Side-chain changes in a minibinder against a bacterial four helix bundle protein

The target was a four helix bundle protein from bacteria.

Target sequence: MSVDKKVFDIRARTFLFSVRIIKLVDKLPRSISSRAIASQIVRSGTSVGANVEEAQNSSSKKEFIRGLTIALKESRETEYWLKLIAGVGLVPKGRLKSLLEENKELIRILTTIVKNAKKN

Starting binder sequence: DSDKEEKISKKMVKAADKFEEFIEKFFKAMANGNVNIEELREIFNKLFRAFGKILKIIASGNGDSEDSIETMKAGIEIIEKLIEKIEEILEENQ

Here is the predicted structure of the unmutated complex.
């Protein structure tokens, strides 16, 4: 019944991560391909936090696991888009380092939460 | 959309900046034992619920409608008010 620091951390981190994604897409070039990538990463990046919050509202363990599994899938898709942005050179690679590190940490945290929830 | 109206993305960035500054203050207050975390639990739940609503609208691709923009603006205002309320509680406990 306490505010779990891990739960507080994931909720805060996924919101802030979404804002970082929004800031990133504002810096992408205006080419058709860049705007298509921007649309995809905004959707996938904001979906992470949206599904984390939806899972907090779940009424069953199965529903909770399903919601976080979706968040995990979206976080992996977001990592793919970030790596593509870096690989194509749409922004300087150093600009993406901290965002990629945070994405990796979110994947790790979500994986652990899902794994633990399945055990119980 | 008029040039007079602040874009929703800009409002989101401003709210996120306020939230980041607040987090540093909050964890410092927790470390000093100046915070009853249970007192704040419901306020944090409201705060995070507002985050989730905004993110869900953006993720669904429905963020362009006038109704969705107004909903997101209202949610951002709620977030800012809740942060301010928590900061007031933290000041009272010093």

All structures and binding outcomes described here were predicted by computation, and none was measured.

1. For the I58Q variant, binding was expected to be stronger than for the starting design. In binder helix 2, Ile58 had packed against target Thr46, and glutamine kept that contact with a longer, polar side chain. Elsewhere, binder Ile37 settled against target Asp4, Lys5 and Phe8, while the salt bridge from binder Asp17 to target Lys23 was among the contacts lost. The gain may therefore have reflected a shift in overall seating. This design became the baseline.

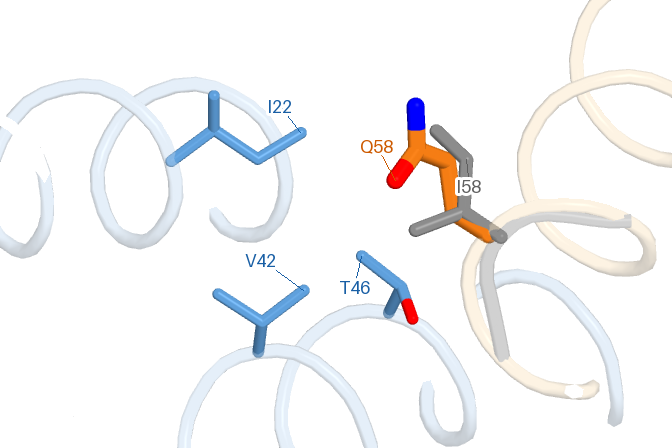
I58Q near target Ile22, Val42 and Thr46, with the old side chain in gray, the new one in orange and target residues in blue. The close-ups each come from a single predicted structure, whose polar contacts are dashed; the discussion ignores those that don't recur across predictions.

2. The S9Y variant looked like a much worse binder than the baseline in the predictions. Ser9, in binder helix 1, had only grazed target Ile22 and Asp26. Tyrosine packed against Ile22, but binder Val13 lost target Val19, and binder Ile37 lost target Asp4 and Lys5. The bulky ring may have made its contact at the expense of the fit elsewhere. Serine was retained.

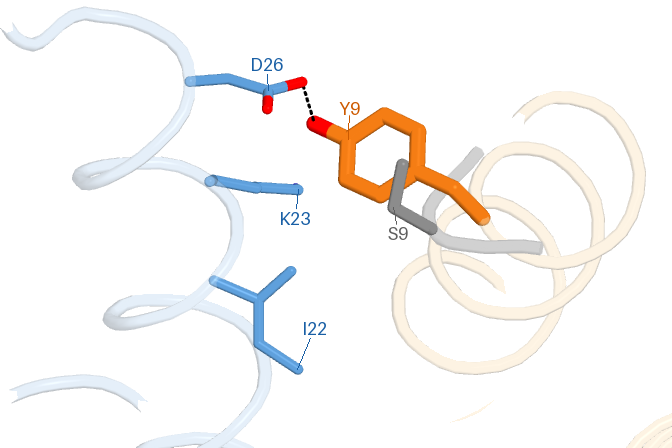
S9Y beside target Ile22, Lys23 and Asp26.

3. Against the baseline, N45S was predicted to leave a far poorer binder. Asn45, in binder helix 2, had formed a hydrogen bond with target Arg11. The variant could not be placed reliably on the target, so its contacts were unknown. Serine is also polar, but may have been too short to reach the arginine. The change was discarded.

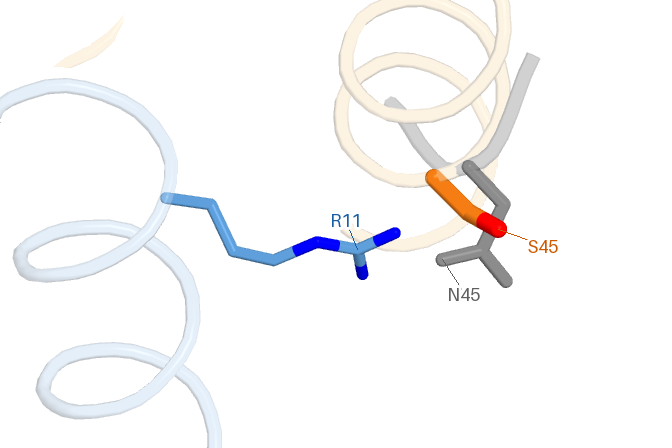
N45S near target Arg11, with the variant superimposed on the earlier design's pose.

4. The model suggested that I76T left affinity for the target much lower than before. Neither isoleucine nor threonine at this position in binder helix 3 touched the target consistently, and the small shifts at the interface did not explain the result. A smaller, more polar residue may have weakened the binder's internal packing. The baseline was unchanged.

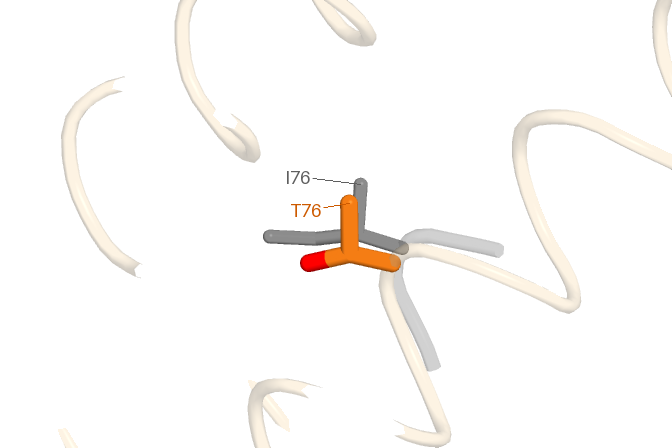
I76T, with no target residue close enough to be drawn.

5. In the I37L variant, predicted recognition of the target was far poorer than in the baseline. Ile37, in binder helix 2, had rested against target Asp4, Lys5 and Phe8, whereas leucine reached only Phe8. New salt bridges, from binder Asp17 to target Lys23 and from binder Lys56 to target Glu54, did not compensate. Since the two side chains are equal in size and similarly hydrophobic, their branching probably mattered. Isoleucine stayed.

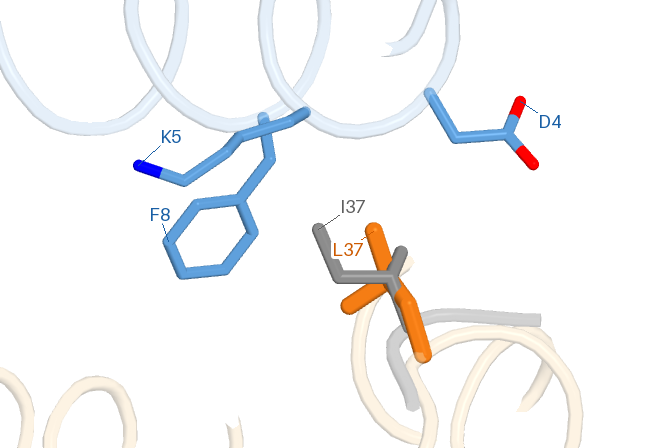
I37L alongside target Asp4, Lys5 and Phe8.

6. With A16P, binding was expected to be much weaker than the baseline's. Ala16, in binder helix 1, had packed against target Val19, and the variant gave no dependable bound structure. Proline lacks the backbone amide hydrogen needed within a helix, so it probably distorted one that carried much of the interface. It was not adopted.

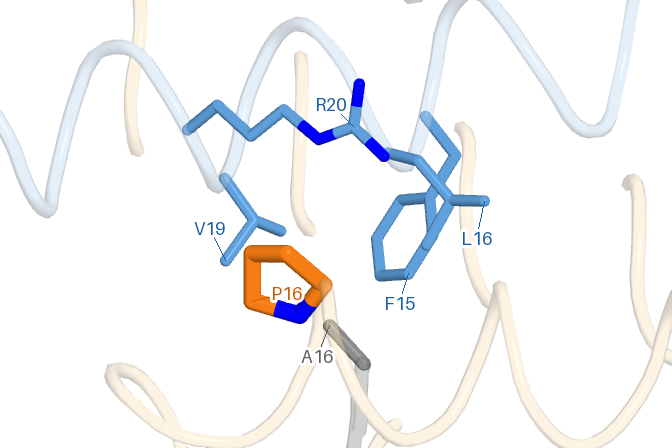
A16P near target Phe15, Leu16, Val19 and Arg20, with the variant superimposed on the earlier design's pose.

7. The modelled M12L/A16I/R41E variant looked like a far worse binder than the baseline. Binder Met12 and Ala16 had packed on target Ile22 and Val19, respectively, and Arg41 in binder helix 2 had formed a salt bridge with target Asp4. The variant's position on the target was uncertain. Isoleucine could have crowded Val19, and glutamate could have repelled Asp4, but the effects could not be separated. None of the changes was kept.

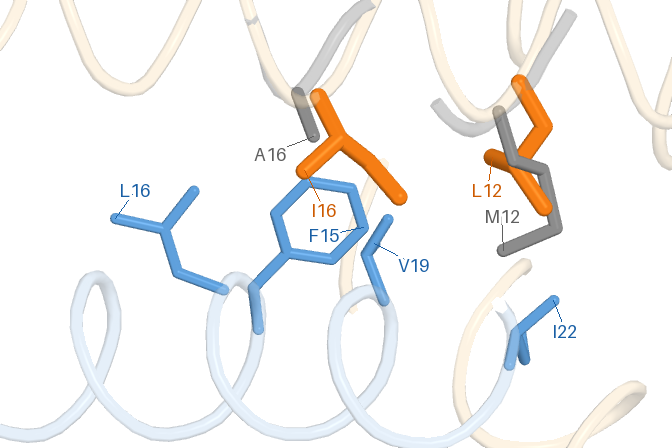
A16I and M12L near target Phe15, Leu16, Val19 and Ile22, with the variant superimposed on the earlier design's pose.

8. Relative to the baseline, A59Q was predicted to give a much poorer binder. Ala59, in binder helix 2, had packed on target Thr46 and Ser47 and made a backbone hydrogen bond to Thr46. Glutamine packed on and hydrogen-bonded to Ser47 but lost Thr46, and binder Ile37 came away from target Asp4, Lys5 and Phe8. A small side chain probably allowed the close approach that the backbone bond required. Alanine was retained.

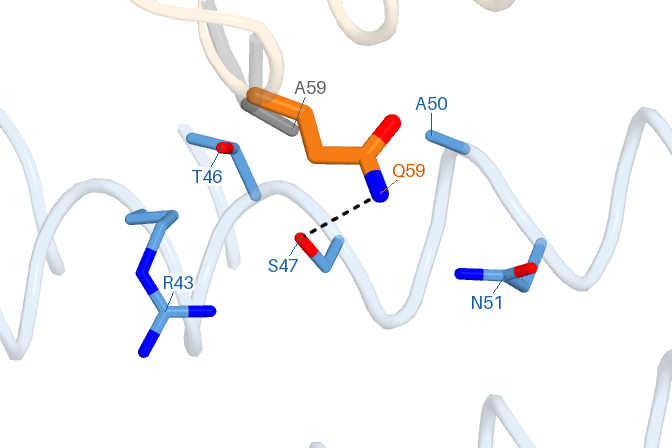
A59Q among target Arg43, Thr46, Ser47, Ala50 and Asn51.

9. The model indicated that F51L lowered affinity substantially. Phe51, in binder helix 2, had packed against target Phe15. Leucine still touched that ring, but nearby binder Leu55 lost target Ser18, and contacts along binder helix 1 rearranged. Hydrophobicity alone seemed insufficient here, perhaps because the larger, flat ring fitted Phe15 better. The baseline stood.

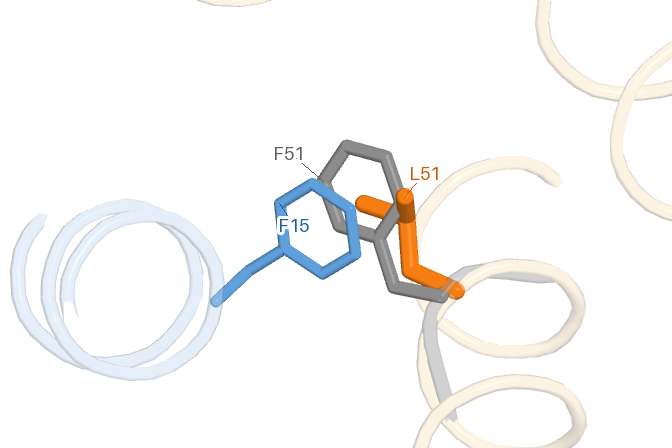
F51L next to target Phe15.

10. In the M12F/K56R/Q58L variant, predicted recognition of the target was improved over the baseline. Binder Phe12 and Leu58 kept their predecessors' contacts with target Ile22 and Thr46, respectively. In binder helix 2, Lys56 had only brushed target Ala50, whereas Arg56 packed on it, hydrogen-bonded to Asn51 and formed a salt bridge with Glu54. Arginine's broad, charged tip suits such a polar patch, although no single change could be credited. Binder Phe19 also moved from target Ala12 and Leu16 to Phe15. All three changes entered the baseline.

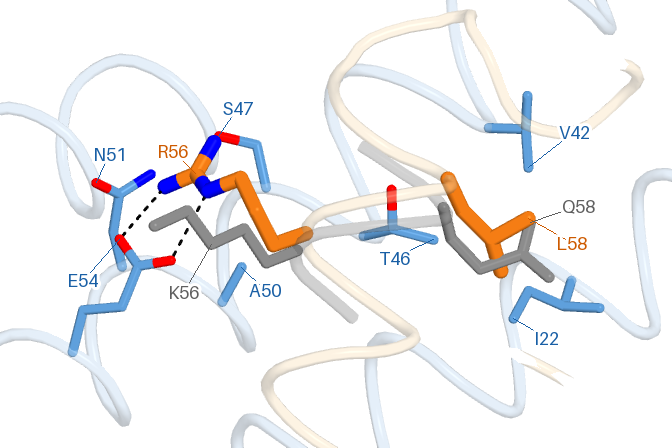
Q58L and K56R with target Ile22, Val42, Thr46, Ser47, Ala50, Asn51 and Glu54.

11. For the R41A variant, binding was expected to be on par with the baseline's. Binder Arg41 had paired with target Asp4, while alanine made only glancing contact with target Val3. Binder Phe26 and Met30 gained packing on Val3, and binder Phe48 on target Glu53. Either the salt bridge contributed little or the new packing offset its loss. Arginine remained in the baseline.

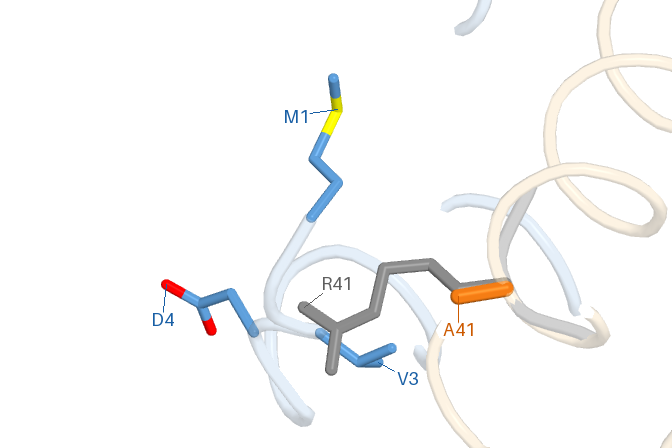
R41A near target Met1, Val3 and Asp4.

12. The N45S variant, now made on the updated baseline, again looked like a much worse binder in the predictions. This time a bound structure was obtained, in which binder Ser45 scarcely reached target Arg11 and the hydrogen bond was gone. Further along the helix, binder Arg56 lost target Ala50 and Asn51, and binder Leu58 lost target Thr46. This supported the inference that asparagine's reach helped to hold helix 2 in place, and Asn45 was kept.

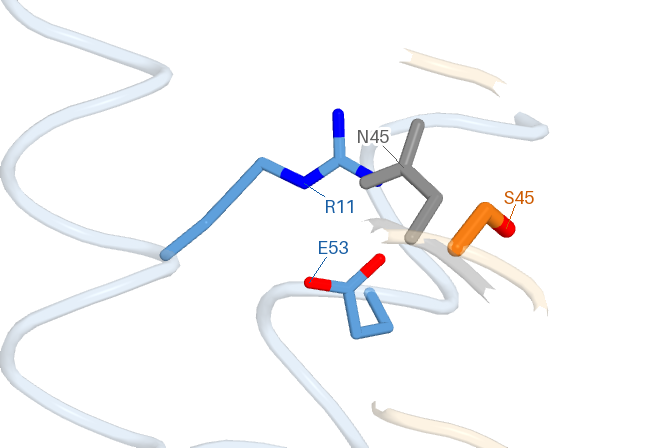
N45S near target Arg11 and Glu53, with the earlier binder superimposed on the new pose.

13. Against the baseline, E20D was predicted to leave a far poorer binder. Glu20, in binder helix 1, had packed on target Leu16, and aspartate did too. Binder Phe12 and Ala16 even gained contact with target Phe15, so the contacts did not account for the decline. Aspartate favors helices less than glutamate and holds its charge closer to the backbone, either of which might have contributed. The change was discarded.

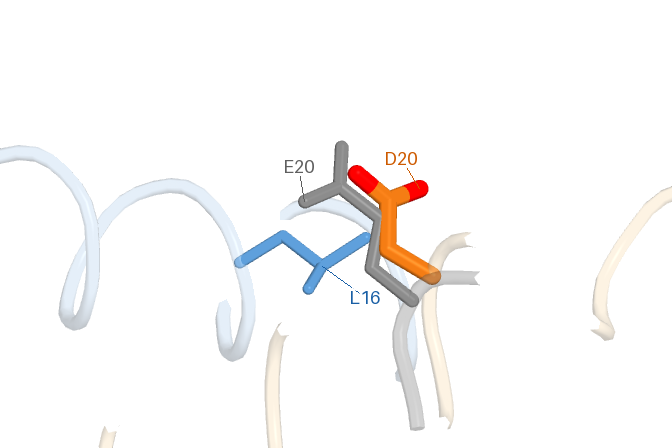
E20D beside target Leu16.

14. The model suggested that G52A left affinity much lower than before. Gly52, in binder helix 2, had lain just within reach of target Ala50 and Glu53. The added methyl group packed on Glu53, but binder Leu55 lost target Gly49 and Ala50, and binder Arg56 lost its hydrogen bond to target Asn51. Although alanine usually stabilizes a helix, here it may have wedged the two surfaces apart. Glycine stayed.

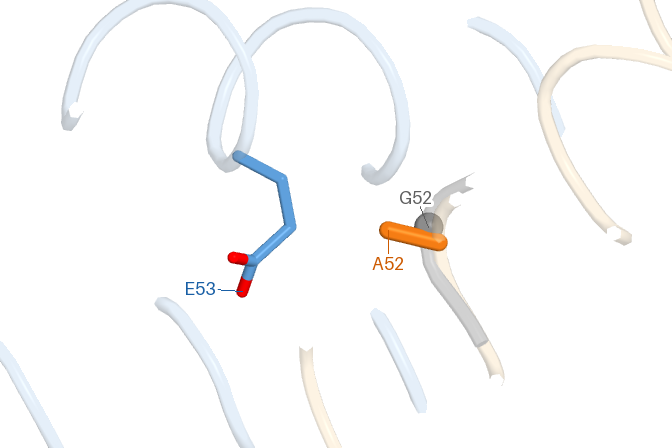
G52A next to target Glu53.

15. In the E20K/F48S/A59Q variant, predicted recognition was far poorer than in the baseline, and no reliable docking emerged. The changes reversed the charge beside target Leu16, removed a binder ring that had packed on target Phe8, Arg11 and Ala12, and enlarged the residue facing target Thr46. Losing Phe48 was plausibly costly, but A59Q alone had already been strongly unfavorable in design 8, so the cause was unresolved. None was carried forward.

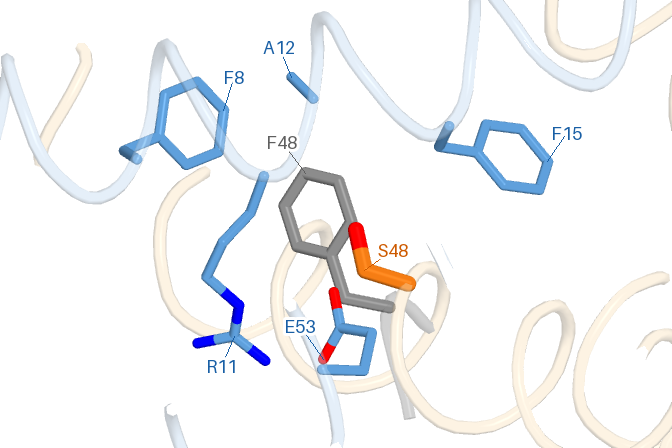
F48S among target Phe8, Arg11, Ala12, Phe15 and Glu53.

16. With R56Q, binding was expected to be much weaker than the baseline's. Binder Arg56 had engaged target Ala50, Asn51 and Glu54, whereas the shorter, neutral glutamine only skimmed Ala50 and Glu54. Binder Leu58 also lost target Thr46. The result suggested that length and positive charge mattered here, though it did not establish that K56R alone had produced the gain in design 10. Arginine was retained.

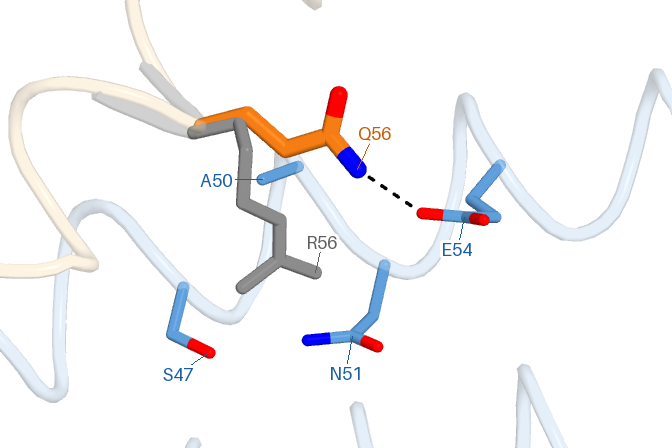
R56Q facing target Ser47, Ala50, Asn51 and Glu54.

17. The modelled A31D variant looked like a better binder than the baseline. Ala31, in binder helix 1, had made no consistent contact with the target. Aspartate packed against target Lys5 and formed a salt bridge with it. Nearby, binder Phe27 gained packing on target Met1 and a backbone hydrogen bond to Lys5, and binder Met30 met target Asp4. The complementary charge probably secured this edge of the interface. This design became the baseline.

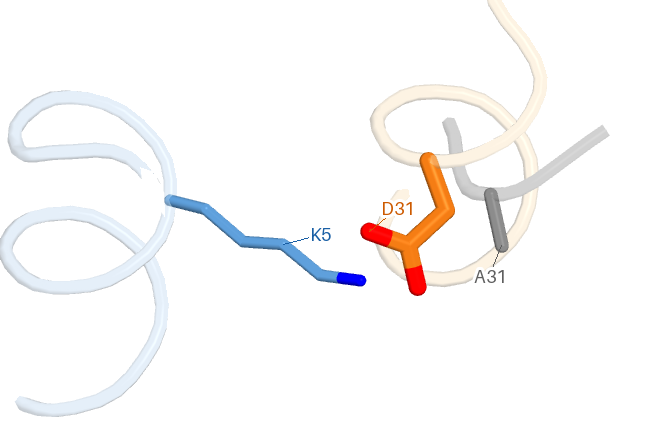
A31D beside target Lys5.

18. Compared with the baseline, I37Q/I54V/G75Q was predicted to give a poorer binder. Positions 37 and 54 in binder helix 2 and position 75 in helix 3 had no persistent target contact before or after, Ile37 having lost its earlier ones. Binder Phe19 and Ile23 gave up contacts around target Phe8, Ala12 and Phe15, while binder Phe12, Val13 and Ala16 gained others. Altered packing within the binder was a possible cause, but no single change could be blamed. The baseline was unchanged.

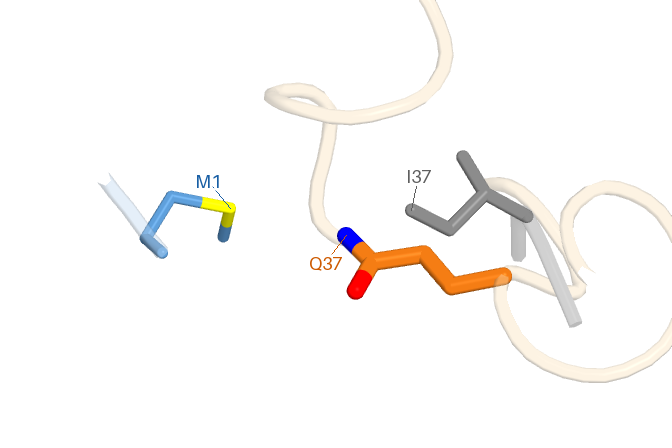
I37Q near target Met1.

Design 17 was the best overall and was predicted to bind far better than the starting design, with a confidently modelled interface. It carried M12F/A31D/K56R/I58L, position 58 having passed through glutamine.

Final binder sequence: DSDKEEKISKKFVKAADKFEEFIEKFFKAMDNGNVNIEELREIFNKLFRAFGKILRILASGNGDSEDSIETMKAGIEIIEKLIEKIEEILEENQ

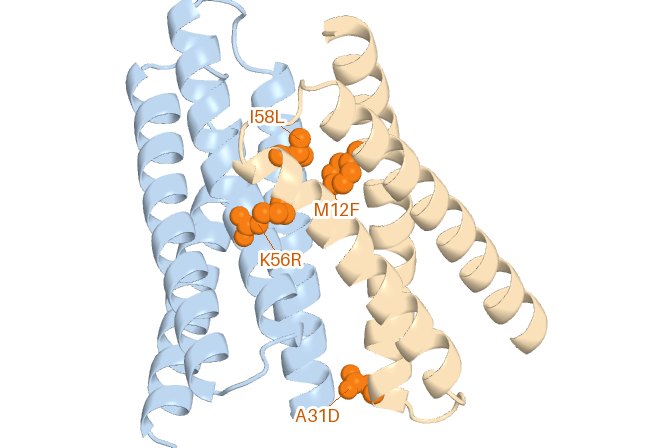
The final complex, with the target in pale blue, the binder in pale orange and the side chains that differ from the start as orange spheres.

The predictions favored a largely hydrophobic face on binder helices 1 and 2. Binder Ile23, Phe26, Phe27, Met30, Phe44 and Phe48 gathered around target Phe8, while binder Phe19, Ile23 and Phe51 met target Phe15. Binder Phe12, Ala16, Leu55 and Leu58 extended the packing over target Ser18, Val19, Ile22 and Thr46. Many of these positions were never varied alone, but at position 51 an aromatic ring was strongly preferred to leucine.

Around this face, the predictions favored polar side chains matched to their partners in reach and charge: aspartate at binder position 31 for target Lys5, asparagine at 45 for target Arg11, and arginine at 56 for target Asn51 and Glu54. Binder Asp17 paired with target Lys23 but was not tested, and the salt bridge from binder Arg41 to target Asp4 appeared dispensable. Small residues were preferred where the binder came close to the target, namely Ser9, Gly52 and Ala59.

The predictions argued against adding bulk at those close positions, placing proline at 16, or shortening the side chains at 20, 45 and 56. They also favored keeping isoleucine at 37 and 76, even though neither touched the target steadily in the final design. A new local contact was usually unfavorable when it came at the cost of established packing elsewhere.